The target is an archaeal ArsR family transcriptional regulator.

Target sequence: MVPYDRCFRTLANPLRIRIIELLKKRPMAVGELSKQLNAERSKVSHALKKLKECNFVESERRGKYNIYSLTKSVLNDVKVKGNIFDVIKTHVEKYCKNKRRCRV

Starting minibinder sequence: SREEALRAFREAVQELRRFLNSPAFQGVETSPDAPAILERAEALGDRAFYAFAELNADESVPESPEMRRLLYQLLFAHLEIFLKRDRVKANQ

Folding the sequences together gives this model.
């Protein structure tokens, strides 16, 4: 059985996909993502939390704001291979093999 | 509509499954056309992924047994493509 269904479902969502596409360009705070996506800040924040739980994104605190970026593994896979399935599978295998929360 | 989205997802998964069962894909490891065959399989997988994403846009709507079954067919198809691509790469 494929142990990746949770993180696969996490990425398979239109808002979360659009967040990934924006972060491919550069790191951004929740407010900037919310503005560019024309989406409520609470929805963007929850989406980022889910993406972070599956290690698709990471954050760095700068003052009172968190700046979000793609993790190195996602960034490398997106730029080199270009296939969303490869990004998901490679990322889940690298991340989830050592993380109990990604297993069924 | 949600019914139209589910129909699109079902069709995308069915088309993907048909291609993976075809002689072209099953023989991909020794085919001179392996790059094109793998690219086609991956494109069909991407189409199914985005169709599922549309169904998963509103997470408050419960997932039906059919939607769950189709998702797992997509996940297993994803693994099959990965394994074939890995074997093609190893043969190079």
């Amino acid at each position: 059985m494929v142990p990746y269904d949770r993180c696969f479902r996490t990425l398979a969502n239109p808002l979360r996909i659009r967040i990934i596409e924006l972060l491919k360009k550069r790191p951004m705070a929740v407010g900037e993502l919310s503005k560019q996506l024309n989406a409520e800040r609470s929805k963007v924040s929850h989406a980022l939390k889910k993406l972070k739980e599956c290690n698709f994104v990471e954050s760095e605190r700068r003052g009172k704001y968190n700046i979000y970026s793609l993790t190195k593994s996602v960034l490398n896979d997106v730029k080199v291979k270009g296939n969303i399935f490869d990004v998901i599978k490679t990322h889940v295998e690298k991340y989830c093999k050592n993380k109990r929360r990604c297993r069924v | 509509s949600r019914e139209e989205a589910l129909r699109a997802f079902r069709e995308a998964v069915q088309e993907l499954r048909r291609f993976l069962n075809s002689p072209a894909f099953q023989g991909v490891e020794t085919s001179p056309d392996a790059p094109a065959i793998l690219e086609r399989a991956e494109a069909l997988g991407d189409r199914a992924f985005y169709a599922f994403a549309e169904l998963n846009a509103d997470e408050s709507v419960p997932e039906s047994p059919e939607m769950r079954r189709l998702l797992y067919q997509l996940l297993f198809a994803h693994l099959e493509i990965f394994l074939k691509r890995d074997r093609v790469k190893a043969n190079q």

All structures and binding effects described here are computed predictions, not experimental measurements.

The first mutant is Asp46Glu+Phe49Glu, both in helix 3 of the binder. Asp46 only grazes target Asn83, Ile84 and Phe85, while Phe49 lies against target Phe8, Leu11, Ala12, Ile17, Ile84 and Ile88. This variant is predicted to bind far worse than the starting design, which remains the template, the best design so far. The mutant has no reliable placement on the target. A carboxylate in such nonpolar surroundings is the likely cause, since it would shed water without finding a partner, although the pair does not separate the mutations.

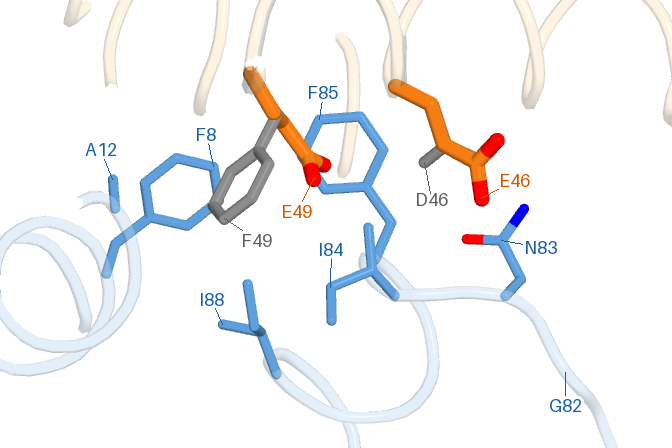
Asp46Glu+Phe49Glu is laid onto the template's pose, with old side chains gray, new ones orange and target residues, including Phe8, Ala12, Ile84 and Phe85, blue. Each close-up shows one of several predicted models, with close polar atoms joined by dashes; the text counts only contacts that most of the models share.

Glu59Ala alters a binder loop residue that forms salt bridges with target Arg16 and Lys50. Predicted binding after this mutation is much weaker, and the position of the binder becomes uncertain. Alanine has neither the charge nor the reach to engage those basic side chains, which suggests that their pairing with the loop is an important anchor.

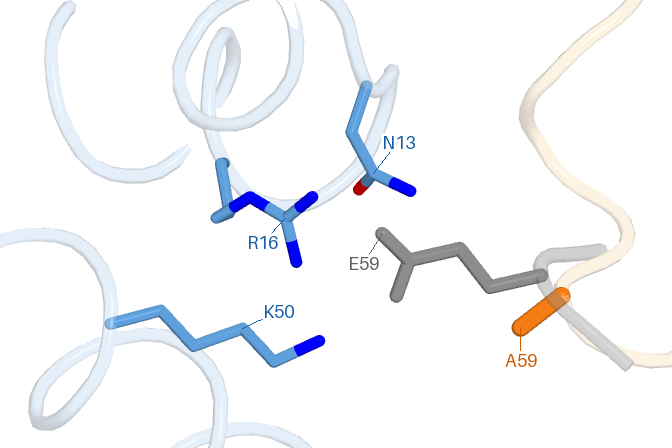
Glu59Ala is laid onto the template's pose beside target Asn13, Arg16 and Lys50.

In Glu54Tyr+Phe76Leu, the old residues are peripheral: Glu54 in helix 3 brushes target Pro14, and Phe76 in helix 4 makes no lasting contact. The variant is expected to bind less tightly than the template. Neither new side chain settles against the target, and binder Tyr72 loses its hydrogen bond and packing with target Asp5. The effect may be indirect, as contacts at the mutated positions do not explain it.

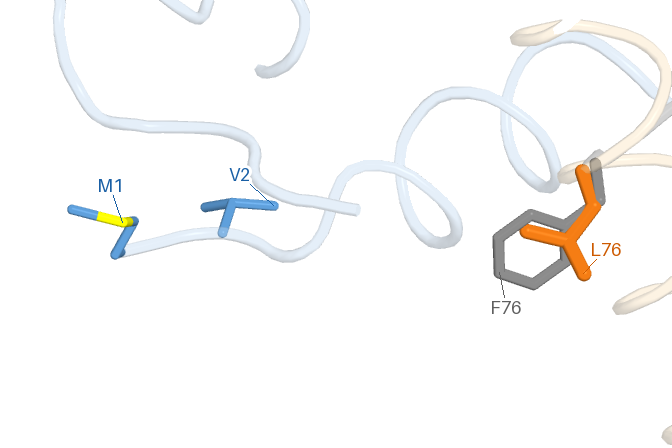
Phe76Leu is shown with target Met1 and Val2.

Asp46Glu+Tyr72Lys lengthens the acid that skirts target Asn83, Ile84 and Phe85, and replaces the helix 4 tyrosine that rests on target Asp5 and hydrogen bonds to it. The pair amounts to an upgrade in predicted binding and becomes the template. Glu46 touches target Ile84 and Phe85 only lightly and Lys72 has no steady partner, so the contacts offer no clear reason for the gain. That Glu46 is accommodated here does, however, point to Phe49Glu as the main liability in the first mutant.

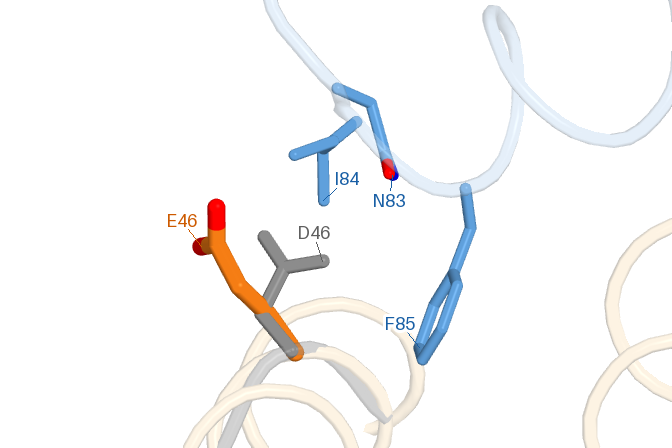
Asp46Glu is shown with target Asn83, Ile84 and Phe85.

Tyr50Lys replaces a helix 3 ring that leans on target Ile17. Set against the new template, it comes out far worse in the prediction. Lys50 keeps no regular contact with the target. A flexible, charged chain is probably a poor substitute for a broad ring as cover for an isoleucine.

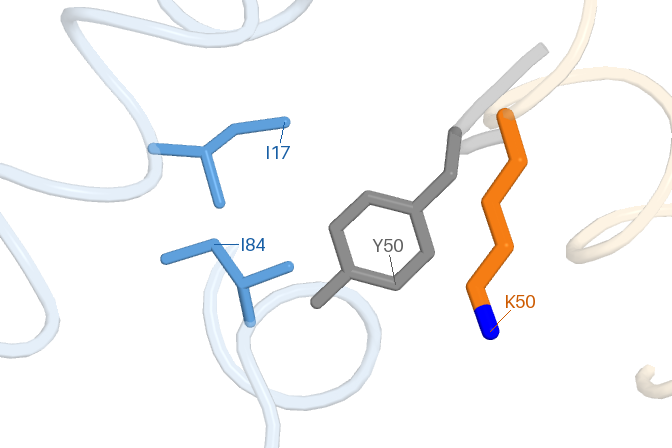
Tyr50Lys is shown with target Ile17 and Ile84.

Phe52Met+Ala57Leu also falls in helix 3, where Phe52 meets target Phe8, Arg9 and Ala12, and Ala57 sits against target Pro14. The variant is computed to bind the target far worse, and no well-defined complex emerges. Methionine may fail to reproduce the flat face of the ring, leucine may crowd the proline, or both may contribute.

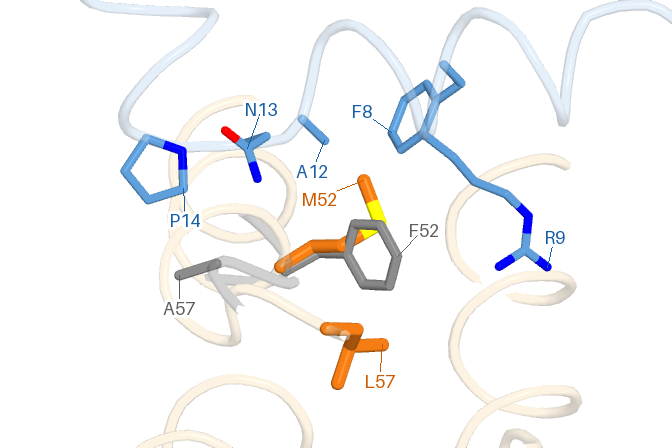
Phe52Met+Ala57Leu is overlaid on the template's pose with target Phe8, Arg9, Ala12, Asn13 and Pro14.

Glu63Asp+Leu75Met shortens a loop acid that pairs with target Arg9. It also replaces a helix 4 leucine that contacts target Tyr4, Asp5 and Phe8 and hydrogen bonds to Tyr4 through its backbone. Modelled binding after these mutations is weaker. Asp63 keeps the salt bridge, while Met75 touches target Val2, Asp5 and Phe8 but no longer Tyr4. Losing Tyr4 is a plausible cost, though the shorter acid could also pair less favorably.

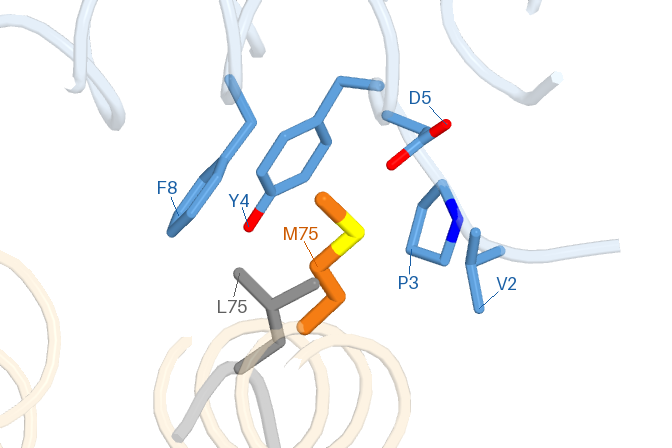
Leu75Met is shown with target Val2, Pro3, Tyr4, Asp5 and Phe8.

Glu42Met+Glu59Asp changes a helix 3 residue that just reaches target Asn83, along with the loop acid that bridges target Arg16 and Lys50. This variant is expected to bind about as well as the template, which is retained. Met42 lies against target Asn83 and Phe85. Asp59 keeps the salt bridge to Arg16, hydrogen bonds to target His46 and rests against Lys50. Taken with Glu59Ala, this suggests that negative charge matters more than exact length at position 59, although opposing effects of the two mutations could cancel.

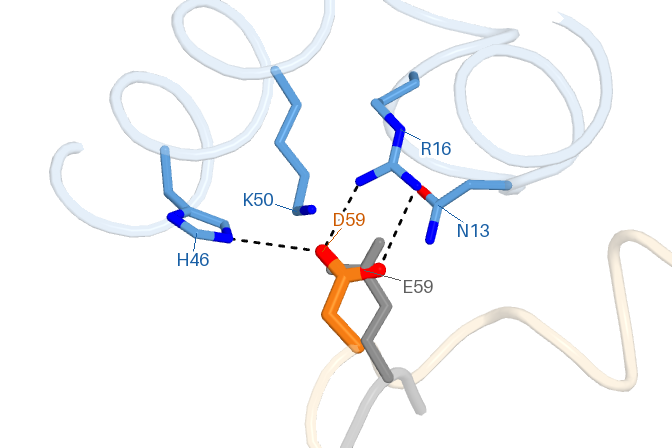
Glu59Asp is shown with target Asn13, Arg16, His46 and Lys50.

Asn56Glu+Phe82Asp involves both contacting helices. Asn56 in helix 3 hydrogen bonds to the backbone of target Arg9 and Ala12, and its own backbone bonds to target Asn13. Phe82 in helix 4 lies on target Phe85 and Lys89. The pair is a large downgrade in predicted binding, leaving no dependable bound arrangement. Unlike an amide, a carboxylate cannot donate hydrogen bonds to backbone carbonyls, and aspartate offers little of phenylalanine's nonpolar surface. Either loss could account for the result.

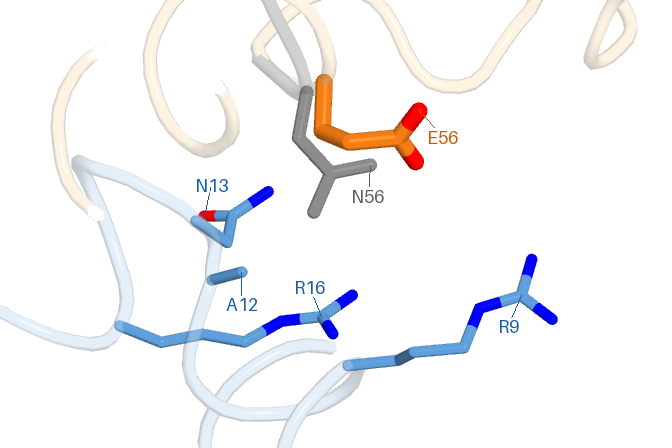
Asn56Glu is shown with target Arg9, Ala12, Asn13 and Arg16.

Phe52Ile+Glu63Asp exchanges the ring beside target Phe8, Arg9 and Ala12 for a branched chain, and again shortens the loop's partner for Arg9. Relative to the template, the computed binding is far worse, and the binder cannot be placed with confidence. Because Asp63 kept its salt bridge in an earlier mutant, suspicion falls mainly on Ile52, which is hydrophobic but may lack the necessary shape and reach.

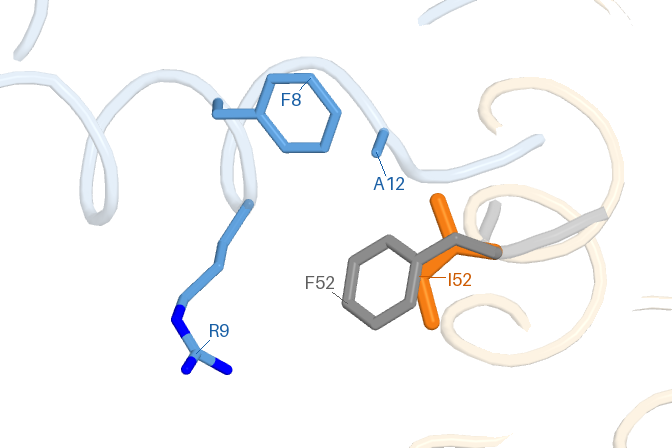
Phe52Ile is overlaid on the template's pose with target Phe8, Arg9 and Ala12.

Phe52Asp changes that same ring alone, placing an acid next to target Phe8, Arg9 and Ala12. The variant is predicted to bind far worse and adopts no convincing pose. Any attraction to the arginine apparently fails to repay the lost packing. All the substitutions tried here fit a need for the aromatic ring, though only this one isolates the position.

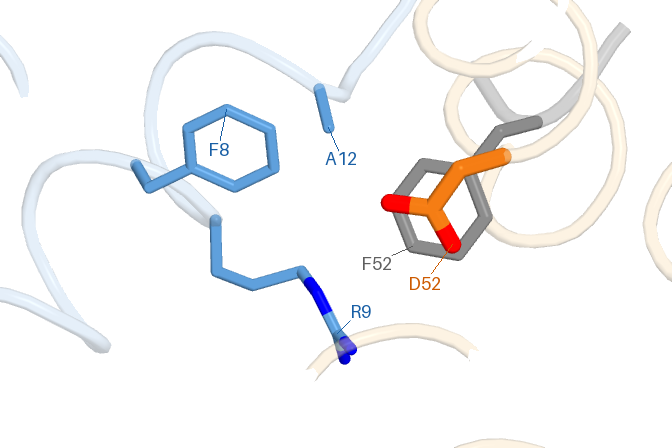
Phe52Asp is shown with target Phe8, Arg9 and Ala12.

Met67Gln+His78Arg lies in helix 4, where Met67 has no persistent target contact and His78 touches target Phe85. Binding after the two mutations is predicted to be weaker. Gln67 likewise finds no partner, while Arg78 reaches target Phe8 as well as Phe85. The added contact may be outweighed by the cost of holding a charge among nonpolar groups, or Gln67 may disturb the binder's own packing.

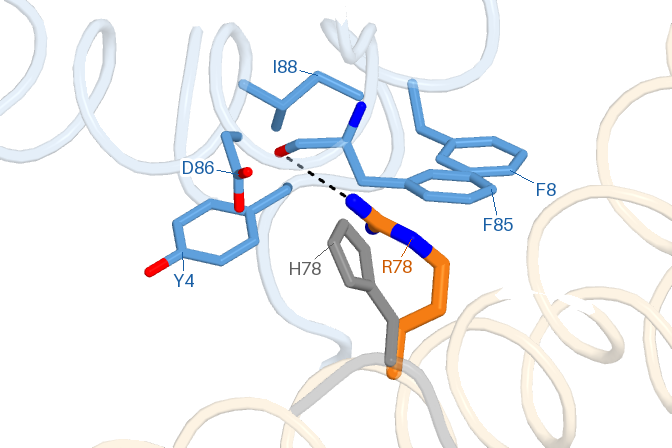
His78Arg is shown with target Tyr4, Phe8, Phe85, Asp86 and Ile88.

Ala53Asn+Leu71Gln puts amides at two nonpolar positions: Ala53 in helix 3 fits against target Ala12 and Asn13, and Leu71 in helix 4 against target Phe8 and Arg9. The variant is expected to bind much less tightly than the template, and its placement is unresolved. Asparagine may be too large for the space a methyl group fills, and glutamine too polar beside Phe8, but their shares cannot be assigned.

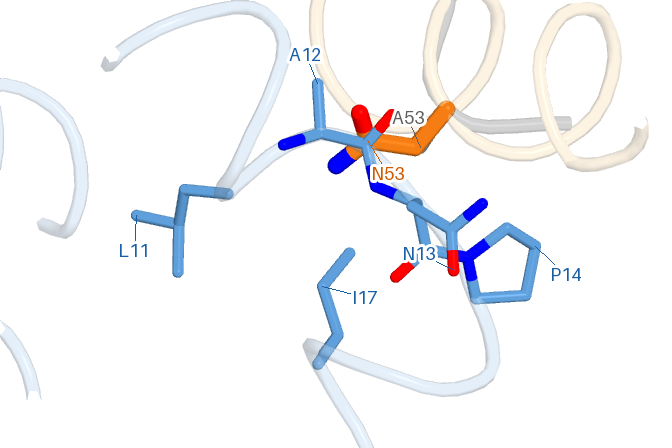
Ala53Asn is laid onto the template's pose with target Leu11, Ala12, Asn13, Pro14 and Ile17.

Phe49Val shrinks the helix 3 residue surrounded by target Phe8, Leu11, Ala12, Ile17, Ile84, Phe85 and Ile88. It is a severe downgrade in modelled binding, with no trustworthy complex to inspect. Valine preserves the nonpolar character, so the probable fault is size: it is too short to span this pocket.

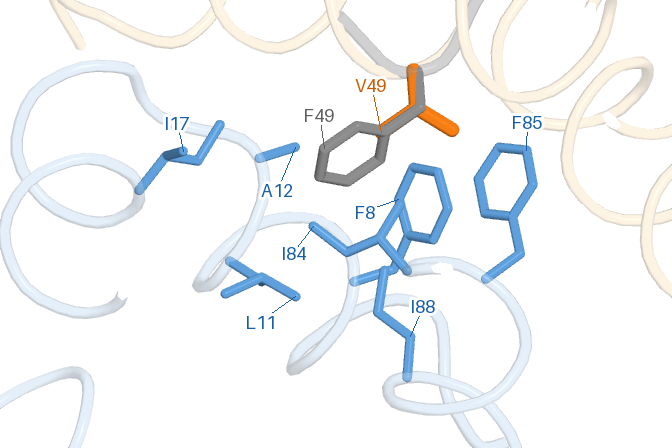
Phe49Val is overlaid on the template's pose amid target Phe8, Leu11, Ala12, Ile17, Ile84, Phe85 and Ile88.

His78Phe replaces the helix 4 imidazole that touches target Phe85. Compared with the template, it is far better in predicted binding, and it is carried forward alongside Glu46 and Lys72. Phe78 contacts target Phe8, Phe85 and Ile88, and elsewhere the binder's Asp86 gains a salt bridge to target Lys89. A wholly nonpolar ring probably completes the hydrophobic cluster that binder Phe49 also enters. Arg78 reached the same target phenylalanines in a mutant that fared worse, suggesting that the chemistry of the contact matters as well as its reach.

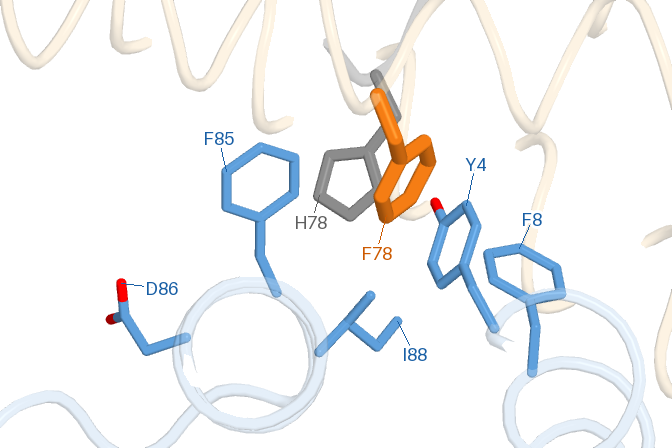
His78Phe is shown with target Tyr4, Phe8, Phe85, Asp86 and Ile88.

Glu42Asp removes a methylene from a helix 3 residue that, in this template, rests on target Phe85. The variant is predicted to bind the target worse and is not kept. Asp42 instead contacts target Lys89 and forms a salt bridge with it. Binder Ile81 loses target Phe85, and binder Phe82 loses target Phe85 and Ile88, while binder Phe49, Phe52 and Phe82 gain target Phe85, Phe8 and Glu93, respectively. The new interactions seem not to offset the looser fit of helix 4 around Phe85, a ring that the longer glutamate and methionine can both reach from position 42.

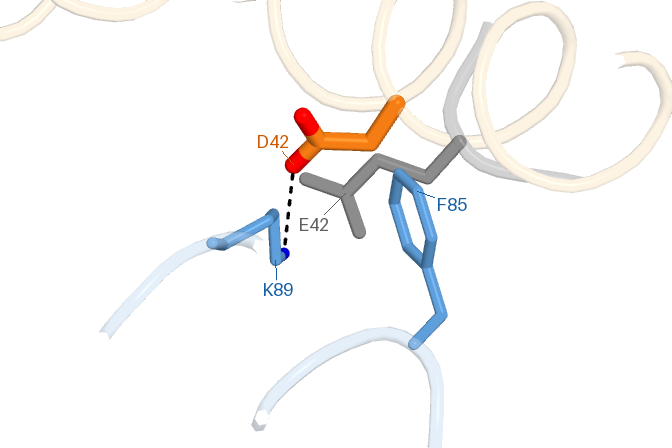
Glu42Asp is shown with target Phe85 and Lys89.

The best design overall is Asp46Glu+Tyr72Lys+His78Phe, which has a confidently modelled interface and is predicted to bind far better than the starting design.

Final sequence: SREEALRAFREAVQELRRFLNSPAFQGVETSPDAPAILERAEALGERAFYAFAELNADESVPESPEMRRLLKQLLFAFLEIFLKRDRVKANQ

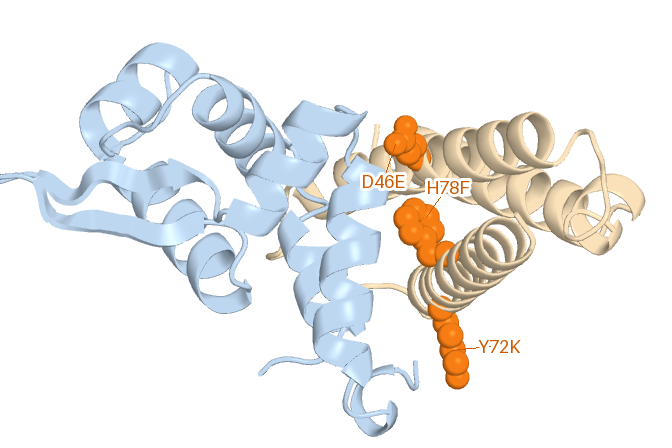
The whole final complex is shown with the target pale blue, the binder pale orange and the side chains of Asp46Glu+Tyr72Lys+His78Phe as orange spheres.

The predictions favor a binder that fills the nonpolar surface around target Phe8, Ala12, Ile17, Ile84, Phe85 and Ile88 with aromatic rings. Single mutations support phenylalanine at binder positions 49, 52 and 78 and tyrosine at 50. Evidence from paired mutations is less certain, but favors keeping small residues at 53 and 57, leucines at 71 and 75, phenylalanine at 82, and an asparagine at 56 to donate hydrogen bonds to the target backbone.

Around this core, the predictions favor an acid at binder position 59, facing target Arg16 and Lys50, and a side chain at 42 long enough to lie on target Phe85. Binder Glu63 supplies a partner for target Arg9, while Glu46 and Lys72 are supported only as a pair. The changes to avoid are putting charge into the hydrophobic core, shrinking its rings, neutralizing position 59, and trading established packing for a salt bridge at the rim.